Student: The target is a methyltransferase type 11 domain-containing protein from unclassified Nitrososphaerota: MVKHWFHSYLLQHYSKNRSLVLDVGCAMRPYNDDYQCKYIGLDLPTRSYEGLKPDIFSDGSKLPFQDNIFDLLVSYAVIPYVKNVDKLLQEMHRVLKPKGIAVIIIMNLRGLALHPDTDFKNRYSSTRLNQKLEEHKFKSVIEKNIIAWFWSNYYNWTSVYAYAVVTPRK

The starting antibody Fv is: VH: EVQLVESGGGLVQPGGSLRLSCAASGFDIDDDLATWVRQAPGKGLEWVSYIYPIVNLAYYADSVKGRFTISRDNSKNTLYLQMNSLRAEDTAVYYCARTRKVSVKTLKEVWGQGTLVTVSS VL: DIQMTQSPSSLSASVGDRVTITCQASQDIYYSLNWYQQKPGKAPKLLIYDAKKLETGVPSRFSGSGSGTDFTFTISSLQPEDIATYYCQQRYGETYTFGQGTKVEIK

Folding the sequences together gives this model.
């Protein structure tokens, strides 16, 4: 799996001062070496993992963790495939610490259109993603250095992703 | 360098309790998935329990569910197996192991040398 | 619990022989199968993980193959130090069940 350099940078940046990250829908853990903190990878048990594999096999709508245990959550390319996004976001909110951060990266509508044969369950613009997160008691966290650096570099490459960096209202 | 040492085995009567310890050195017990495996005399290996210490998540074999509890004490870097309501069929050598974590490419699976538990009148 | 059926229960072979042990799971466990070696009075030693991957420091004469429900462990050229009992173990889901074991002896 080919890594996206900016996503690698984001994951390094947000994990740098954290203690424990949950990677929800980690697949073969393509960004495993980018995390700067203790890491738990979680995905469904239905795939052959030729590379690294999830630490825990579980459905994201029923996370097997206590409340308020992770100070970082990552959801990378997961939401378009999930049948029940509301339960996923409820569980993410539940297991995330009050001052914790969730980093959500998905293909936007343009990105999804590049894969016409894939049966995506959910299709979100950046606006709709943020609305959905707010419905589940998340609020945006904006770091201008990262946002400014992202826009100046990322638009030279592609405009196919939506990003959300959020914290729970608890 | 990396080492696990079991202790706490011994003779106990049916219905009794016993707590096994597994002391880790050369690594932090909280970083890895840890497991208990047992072997009755002359018999094969039987998985007993594992714990994901950092998230305090534990699973048990059906044969011990409800009677055994796996736990950890990070201040002592030690894994425990609390065994209650012991039965004759629980007689075995008990091993603890650090199960290979795929996220750490160079980390080998490490086993202790075992501690004998005998459940007999 | 996922049942693991290992075959044969024992075998005898000469030094240099190819030895094959099989393991069958009661359900699809994909590649989540390990192979262990245990010598008398010693703790088990991991040889093969994820069905076919060789653990660090394990001789290349040991190999594993298969996926799904049917798995094979092979010693390409049996050596005197390979006298041991071998176990498969599934690592899929919430339990980590072992096969019954295969005792390997030299003729």
């Amino acid at each position: 799996m080919v890594k996206h350099w900016f996503h690698s940078y984001l994951l390094q940046h947000y994990s740098k001062n954290r203690s424990l990250v949950l990677d929800v829908g980690c697949a073969m853990r393509p960004y495993n070496d980018d995390y700067q903190c203790k890491y738990i990878g979680l995905d469904l048990p239905t795939r052959s993992y030729e590379g690294l594999k999830p630490d825990i096999f579980s459905d994201g709508s029923k996370l097997p963790f206590q409340d308020n245990i992770f100070d970082l959550l990552v959801s990378y390319a997961v939401i378009p495939y999930v049948k029940n996004v509301d339960k996923l976001l409820q569980e993410m909110h539940r297991v995330l610490k009050p001052k914790g951060i969730a980093v959500i990266i998905i293909m936007n509508l343009r990105g999804l259109a590049l894969h016409p044969d894939t049966d995506f369950k959910n299709r979100y613009s950046s606006t709709r993603l943020n609305q959905k997160l707010e419905e589940h008691k998340f609020k945006s966290v904006i770091e201008k250095n990262i946002i400014a650096w992202f826009w100046s570099n990322y638009y030279n490459w592609t405009s196919v992703y939506a990003y959300a960096v959020v914290t729970p209202r608890k | 360098e990396v080492q696990l040492v079991e202790s706490g085995g011994g003779l106990v009567q049916p219905g009794g309790s016993l707590r096994l310890s597994c002391a880790a050195s050369g690594f932090d017990i909280d970083d890895d998935l840890a497991t208990w495996v047992r072997q009755a005399p002359g018999k094969g290996l039987e998985w007993v329990s594992y714990i994901y210490p950092i998230v305090n998540l534990a699973y048990y074999a059906d044969s011990v569910k409800g009677r055994f509890t796996i736990s950890r004490d990070n201040s002592k870097n030690t894994l425990y197996l609390q065994m209650n309501s012991l039965r004759a069929e629980d007689t075995a050598v008990y091993y603890c192991a650090r199960t290979r974590k795929v996220s750490v490419k160079t980390l080998k699976e490490v086993w202790g040398q075992g501690t004998l538990v005998t459940v007999s009148s | 619990d996922i049942q693991m059926t290992q075959s044969p229960s024992s075998l005898s072979a000469s030094v240099g022989d190819r030895v094959t042990i099989t393991c069958q799971a009661s359900q699809d466990i994909y590649y989540s199968l390990n192979w262990y070696q245990q010598k008398p009075g010693k703790a088990p030693k991991l040889l093969i993980y994820d069905a076919k991957k060789l653990e660090t420091g394990v001789p290349s004469r040991f190999s594993g193959s298969g996926s799904g429900t049917d798995f094979t462990f092979t010693i390409s050229s049996l050596q005197p130090e390979d006298i041991a009992t071998y176990y498969c173990q599934q690592r899929y889901g919430e339990t980590y069940t072992f096969g019954q074991g295969t005792k390997v002896e030299i003729k």

What is the site like?

Tutor: It combines hydrophobic residues (L20, I40, I56, F57, F65, I69, F70) with charged ones (R29, D33, K38, E50, K53, D55), mostly on loops and strands. Binder residues are marked heavy or light, unmarked ones are the target's, and numbering is sequential along each chain. All structures are predicted, and outcomes come from comparing computed interfaces, not from measurement. Each step edits the best design so far, the reference.

Student: What does heavy V55T do?

Tutor: The start has no reliable placement on the target, so the valine's contacts are unknown. The edit is predicted to be harmful. The variant is equally hard to place, leaving no structural explanation.

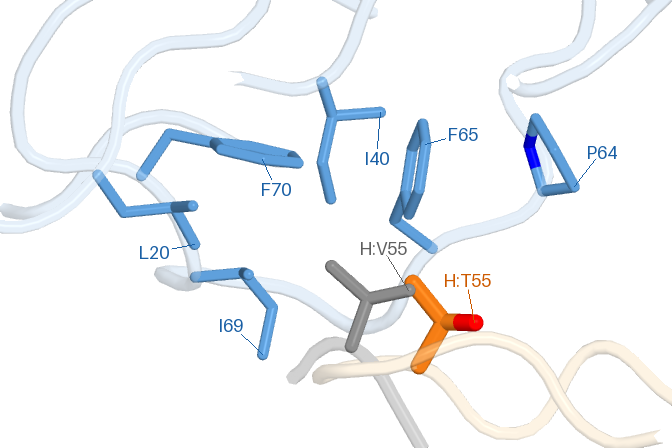
Heavy V55T is shown with the old side chain gray, the new one orange, and target L20, I40, F65 and I69 blue. These views use one predicted model apiece and draw its polar contacts as dashes; some don't hold up in repeat predictions, and the text doesn't count them.

Student: And heavy Y59V + heavy K101V + light Y30Q?

Tutor: Predicted binding is weaker than for the start. Two aromatic rings and a positive charge go, but without a dependable complex, none can be blamed.

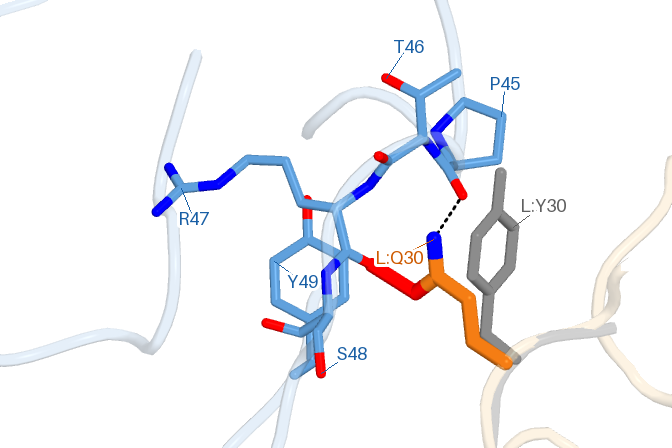
Light Y30Q is shown beside target P45 through Y49.

Student: What about heavy D28R + heavy D31L + light Y92F?

Tutor: The calculation disfavors it. It removes two acids and a hydroxyl, again with no trustworthy contacts to interpret.

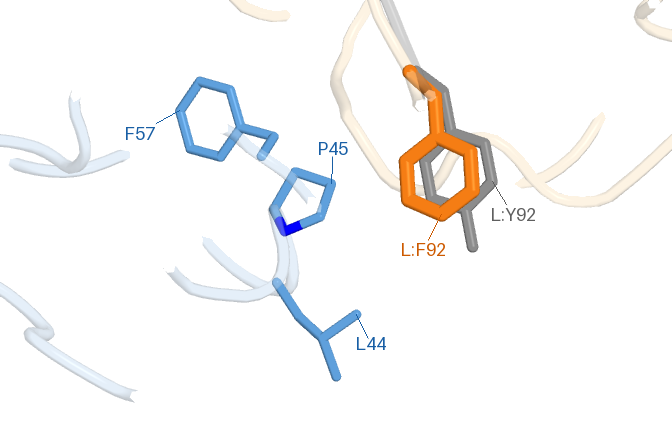
Light Y92F appears near target L44, P45 and F57, with the old binder laid onto the new pose.

Student: How does the charge reversal heavy D30R fare?

Tutor: It is predicted to bind more weakly. Placement stays too uncertain to say why, and the start remains the reference.

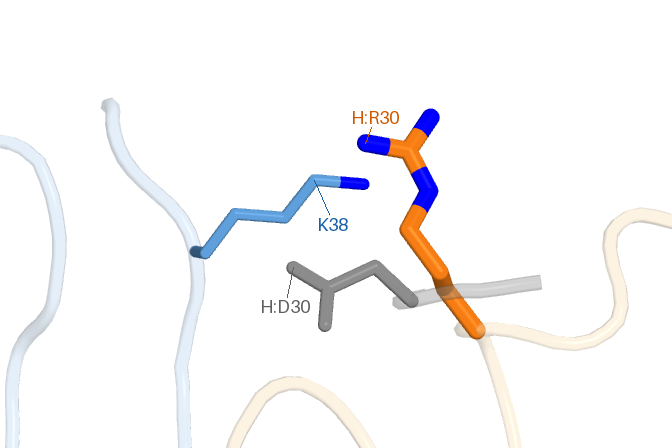
Heavy D30R is shown with target K38.

Student: What happens with light E94N, in CDR-L3?

Tutor: Predicted binding is far stronger, and this becomes the reference. The complex is now well defined, with light N94 lying against F57 and hydrogen bonding to its backbone. A short, neutral amide probably suits that strand better than a longer acid.

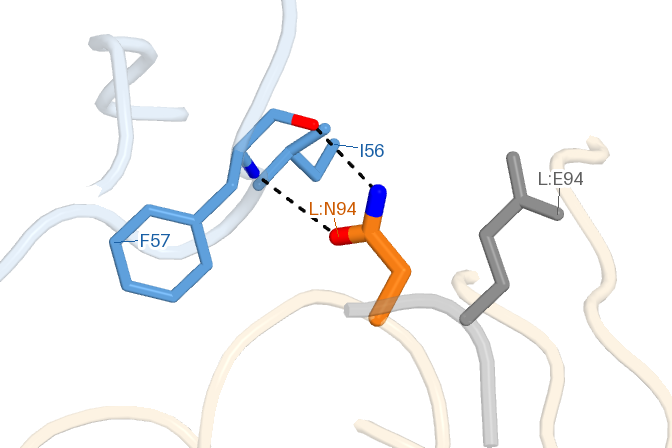
Light E94N is shown with target I56 and F57.

Student: Heavy Y52, in CDR-H2, rests against D55 and I56 and hydrogen bonds to the D55 backbone. What does heavy Y52W do?

Tutor: It is predicted to be harmless but no gain, so tyrosine stays. Tryptophan touches both neighbors without the hydrogen bond, and heavy L57 loses contact with F65. The larger ring may compensate for those losses.

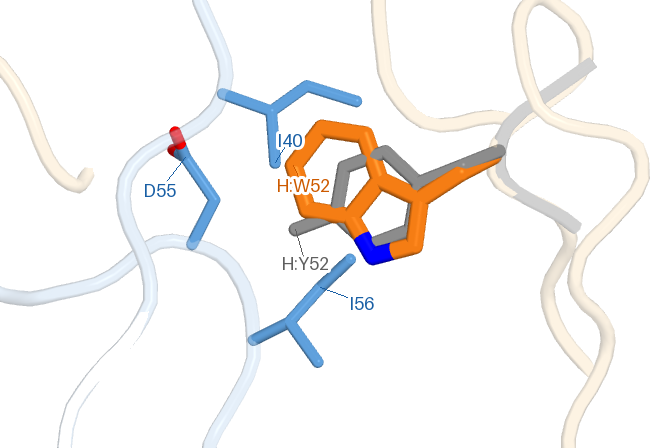
Heavy Y52W is shown with target I40, D55 and I56.

Student: Heavy L57 touches I56, P64 and F65, while light Y30 touches T46 and R47. What about heavy Y52I + heavy L57E + light Y30F?

Tutor: Predicted binding is far weaker, and the placement becomes unreliable. Losing the ring at heavy 52 or putting a charge beside hydrophobic residues could be responsible, but the step doesn't separate the edits.

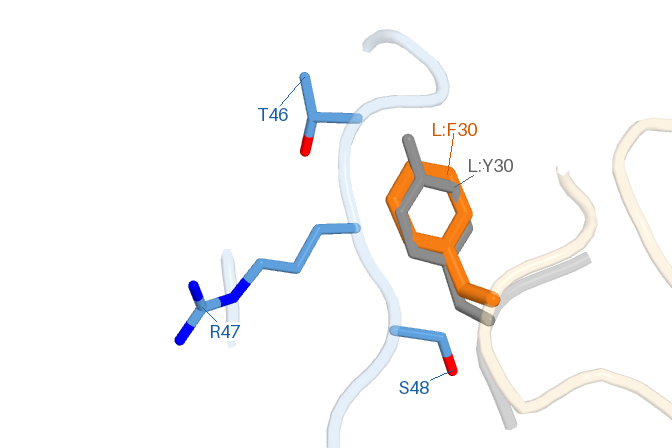
Light Y30F is shown with target T46, R47 and S48.

Student: In the CDR3 loops, heavy V102 contacts R29, and light R91 only grazes K53 and F57. How does heavy V102P + light R91E fare?

Tutor: It is predicted to be helpful, and both edits carry forward. The proline nestles against K53, P54 and D55, its backbone hydrogen bonding to R29, while the glutamate meets K53. Heavy S103 gains contact with R29 and a backbone hydrogen bond to N32, and light D50 reaches G51. Proline may steady the loop, and removing a positive charge near K53 may ease repulsion; neither is isolated.

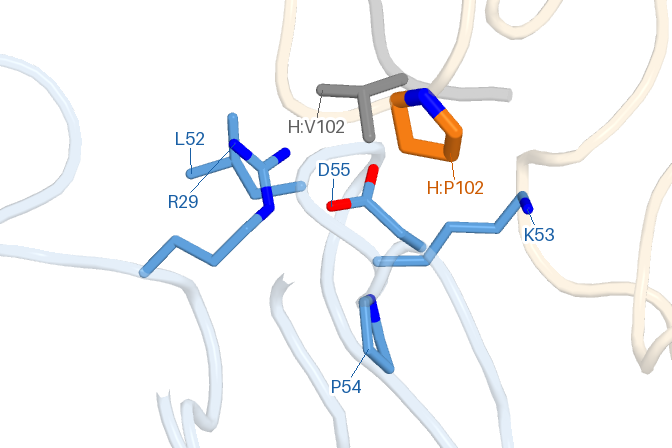
Heavy V102P is shown with target R29, K53, P54 and D55.

Student: Heavy D28 brushes K38, and heavy I54 sits against L20 and K38. What about heavy D28E + heavy I54F?

Tutor: The calculation disfavors it. The glutamate finds no lasting partner. The phenylalanine keeps both neighbors and, along with heavy V55, reaches I40, but heavy D31 loses its salt bridge to K38 and light D50 leaves G51. The extra bulk may shift the binder at those contacts' expense.

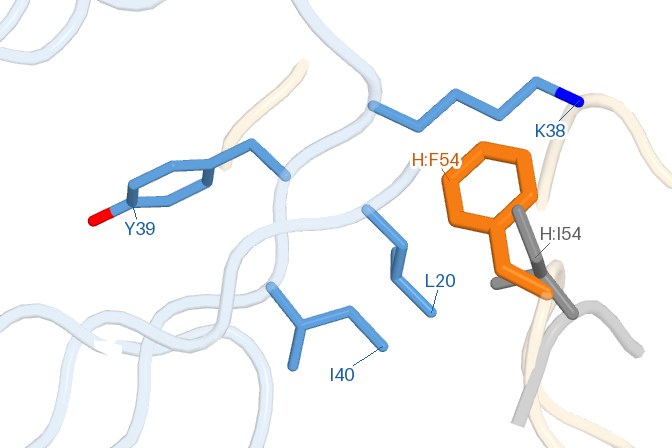
Heavy I54F is shown with target L20, K38, Y39 and I40.

Student: Heavy S103 lies against R29 and Y39 and hydrogen bonds to N32 and D55. Heavy L57 now touches I56 and P64. What does heavy Y52W + heavy L57M + heavy S103T do?

Tutor: It is predicted to bind far more weakly, with no dependable placement. The tryptophan alone is harmless in an earlier reference, so suspicion falls on the methionine, on threonine crowding the serine's polar niche, or on the combination.

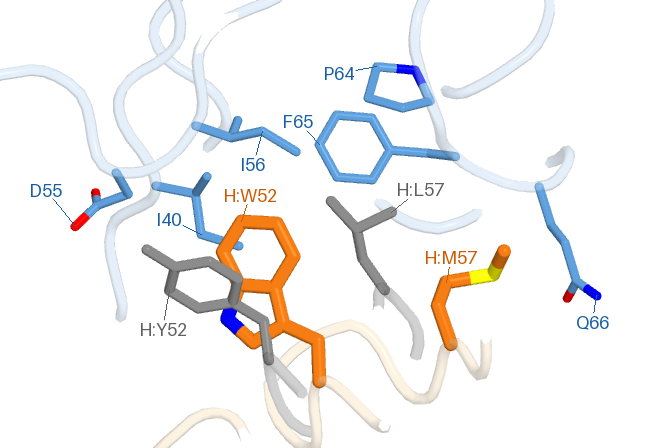
Heavy Y52W + heavy L57M is shown with target D55, I56, P64 and F65.

Student: Heavy V55 contacts F65, I69 and F70, and light E91 contacts K53. And heavy V55W + light E91F?

Tutor: The pair is predicted to be very harmful, and the complex becomes ill defined. Tryptophan may overfill the valine's space, or phenylalanine may suit K53 poorly.

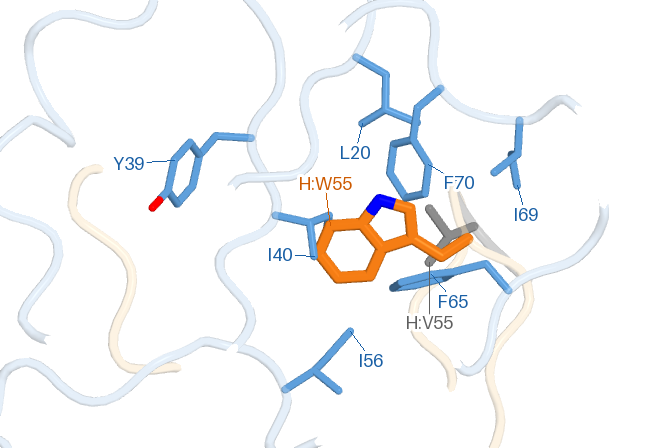
Heavy V55W appears near target I40, F65, I69 and F70, with the variant laid onto the earlier design's pose.

Student: Heavy Y59 skims I56 and P64, and light Y30 now rests on R47 and S48. What about heavy Y59G + heavy S103R + light Y30D?

Tutor: Predicted binding is weaker. The glycine makes no steady contact, the arginine touches Y39 and hydrogen bonds to the N32 and Y35 backbones, and the aspartate bonds to the Y49 backbone. However, the serine's bonds to D55 vanish, as do those from heavy K101 to Y39 and heavy P102 to R29. Disturbing CDR-H3 plausibly outweighs the gains.

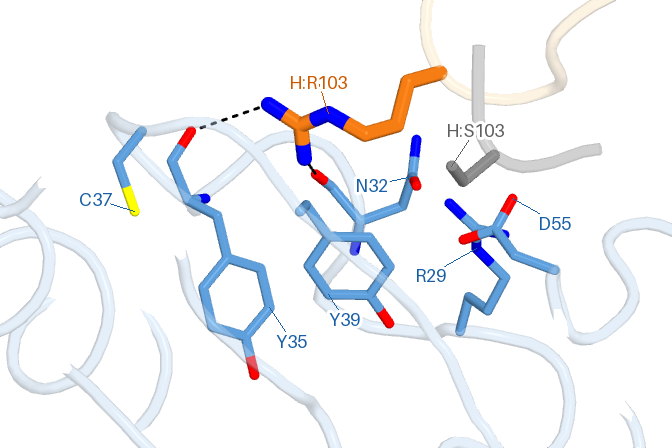
Heavy S103R is shown with target N32, Y35, Y39 and D55.

Student: Heavy K101 bonds to the Y39 backbone and touches D55, while light Y92 lies on P45 and F57. How does heavy I54V + heavy K101D + light Y92D fare?

Tutor: It is strongly disfavored by the calculation. Heavy V54 only brushes L20, K38 and I40, and light D92 has no stable partner. Heavy D101 forms a salt bridge with K38 but sits near the negative D55, while heavy P102 loses R29, K53 and P54. Lost packing and repulsion may both contribute.

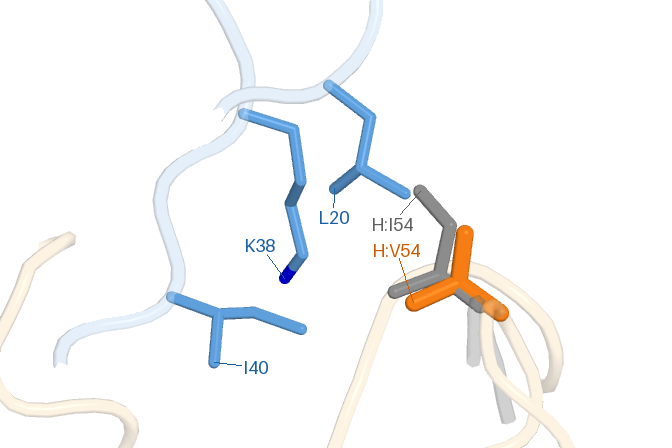
Heavy I54V is shown with target L20, K38 and I40.

Student: Light Y31, in CDR-L1, touches E50. What does heavy D28N + light Y30F + light Y31F do?

Tutor: Predicted binding is essentially unchanged, so the reference stays. The asparagine makes no lasting contact, and the rings still meet R47, S48 and E50, suggesting their hydroxyls are dispensable.

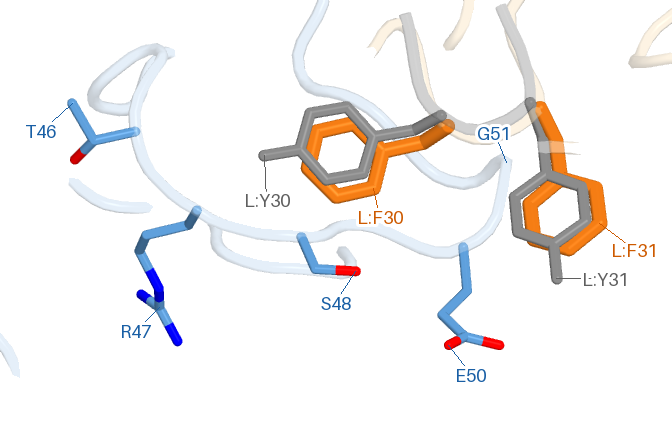
Light Y30F + light Y31F is shown with target R47, S48 and E50.

Student: Back at the contacts with D55, I56, P64, R47 and S48, what about heavy Y52H + heavy L57V + light Y30G?

Tutor: It is predicted to bind more weakly. The histidine keeps its neighbors and hydrogen bonds to D55, and the valine adds F65, but the glycine scarcely reaches R47. Despite gains at I40 and E50, heavy K101 and heavy P102 lose their hydrogen bonds. Those losses and the missing light-chain ring may explain the result.

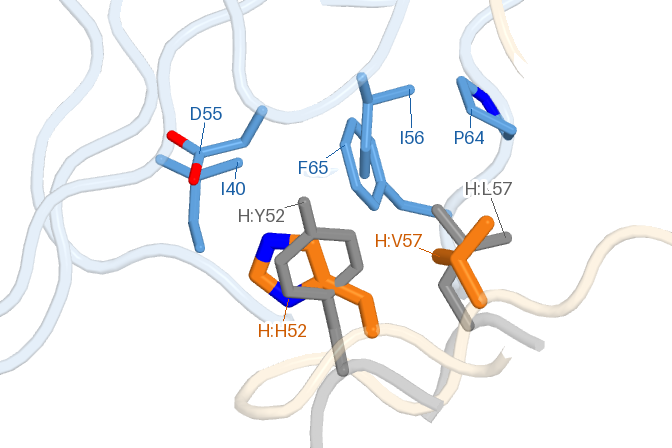
Heavy Y52H + heavy L57V is shown with target D55, I56, P64 and F65.

Student: And heavy D28N + heavy L57V + light Y92W, where the tyrosine touches P45 and F57?

Tutor: It is predicted to bind more tightly and becomes the reference. The tryptophan keeps both contacts and adds S48 and K53. Heavy V57 trades I56 and P64 for F65, while heavy N28 has no steady partner. The broader ring is a plausible cause, though no variant isolates it.

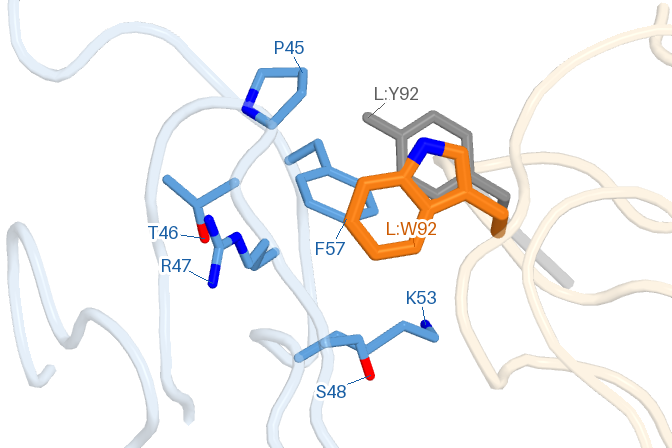
Light Y92W is shown with target P45, S48, K53 and F57.

Student: Which design is best overall?

Tutor: That one, with far stronger predicted binding than the start. It carries heavy D28N + heavy L57V + heavy V102P + light R91E + light Y92W + light E94N: VH: EVQLVESGGGLVQPGGSLRLSCAASGFNIDDDLATWVRQAPGKGLEWVSYIYPIVNVAYYADSVKGRFTISRDNSKNTLYLQMNSLRAEDTAVYYCARTRKPSVKTLKEVWGQGTLVTVSS VL: DIQMTQSPSSLSASVGDRVTITCQASQDIYYSLNWYQQKPGKAPKLLIYDAKKLETGVPSRFSGSGSGTDFTFTISSLQPEDIATYYCQQEWGNTYTFGQGTKVEIK

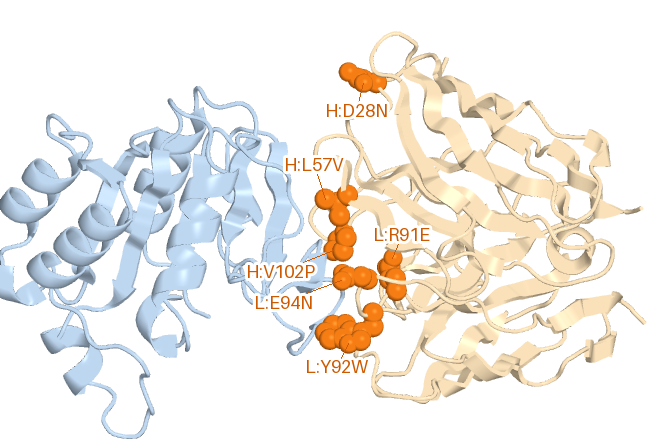
The final complex is shown with the target pale blue, the binder pale orange, and side chains differing from the start as orange spheres.

Student: What does this target want from a binder?

Tutor: Most clearly, the predictions favor asparagine over glutamate at light 94, against the F57 backbone. Combined edits suggest a broad aromatic at light 92 and glutamate at light 91, by K53. Rings at light 30 and 31 cover the loop from R47 to E50, with or without hydroxyls.

On the heavy chain, they favor a large aromatic at 52 over D55 and I56, and modest aliphatic side chains at 54, 55 and 57 on the hydrophobic patch. Heavy K101, heavy P102 and heavy S103 supply hydrogen bonds to Y39, R29, N32 and D55. Modelled salt bridges join heavy D31 to K38, heavy K105 to D33, and light K52 to E50.

The predictions disfavor combinations that put bulky rings at heavy 54 or 55, enlarge heavy S103, strip the ring from light 30, or place acids at heavy 57, heavy 101 or light 92.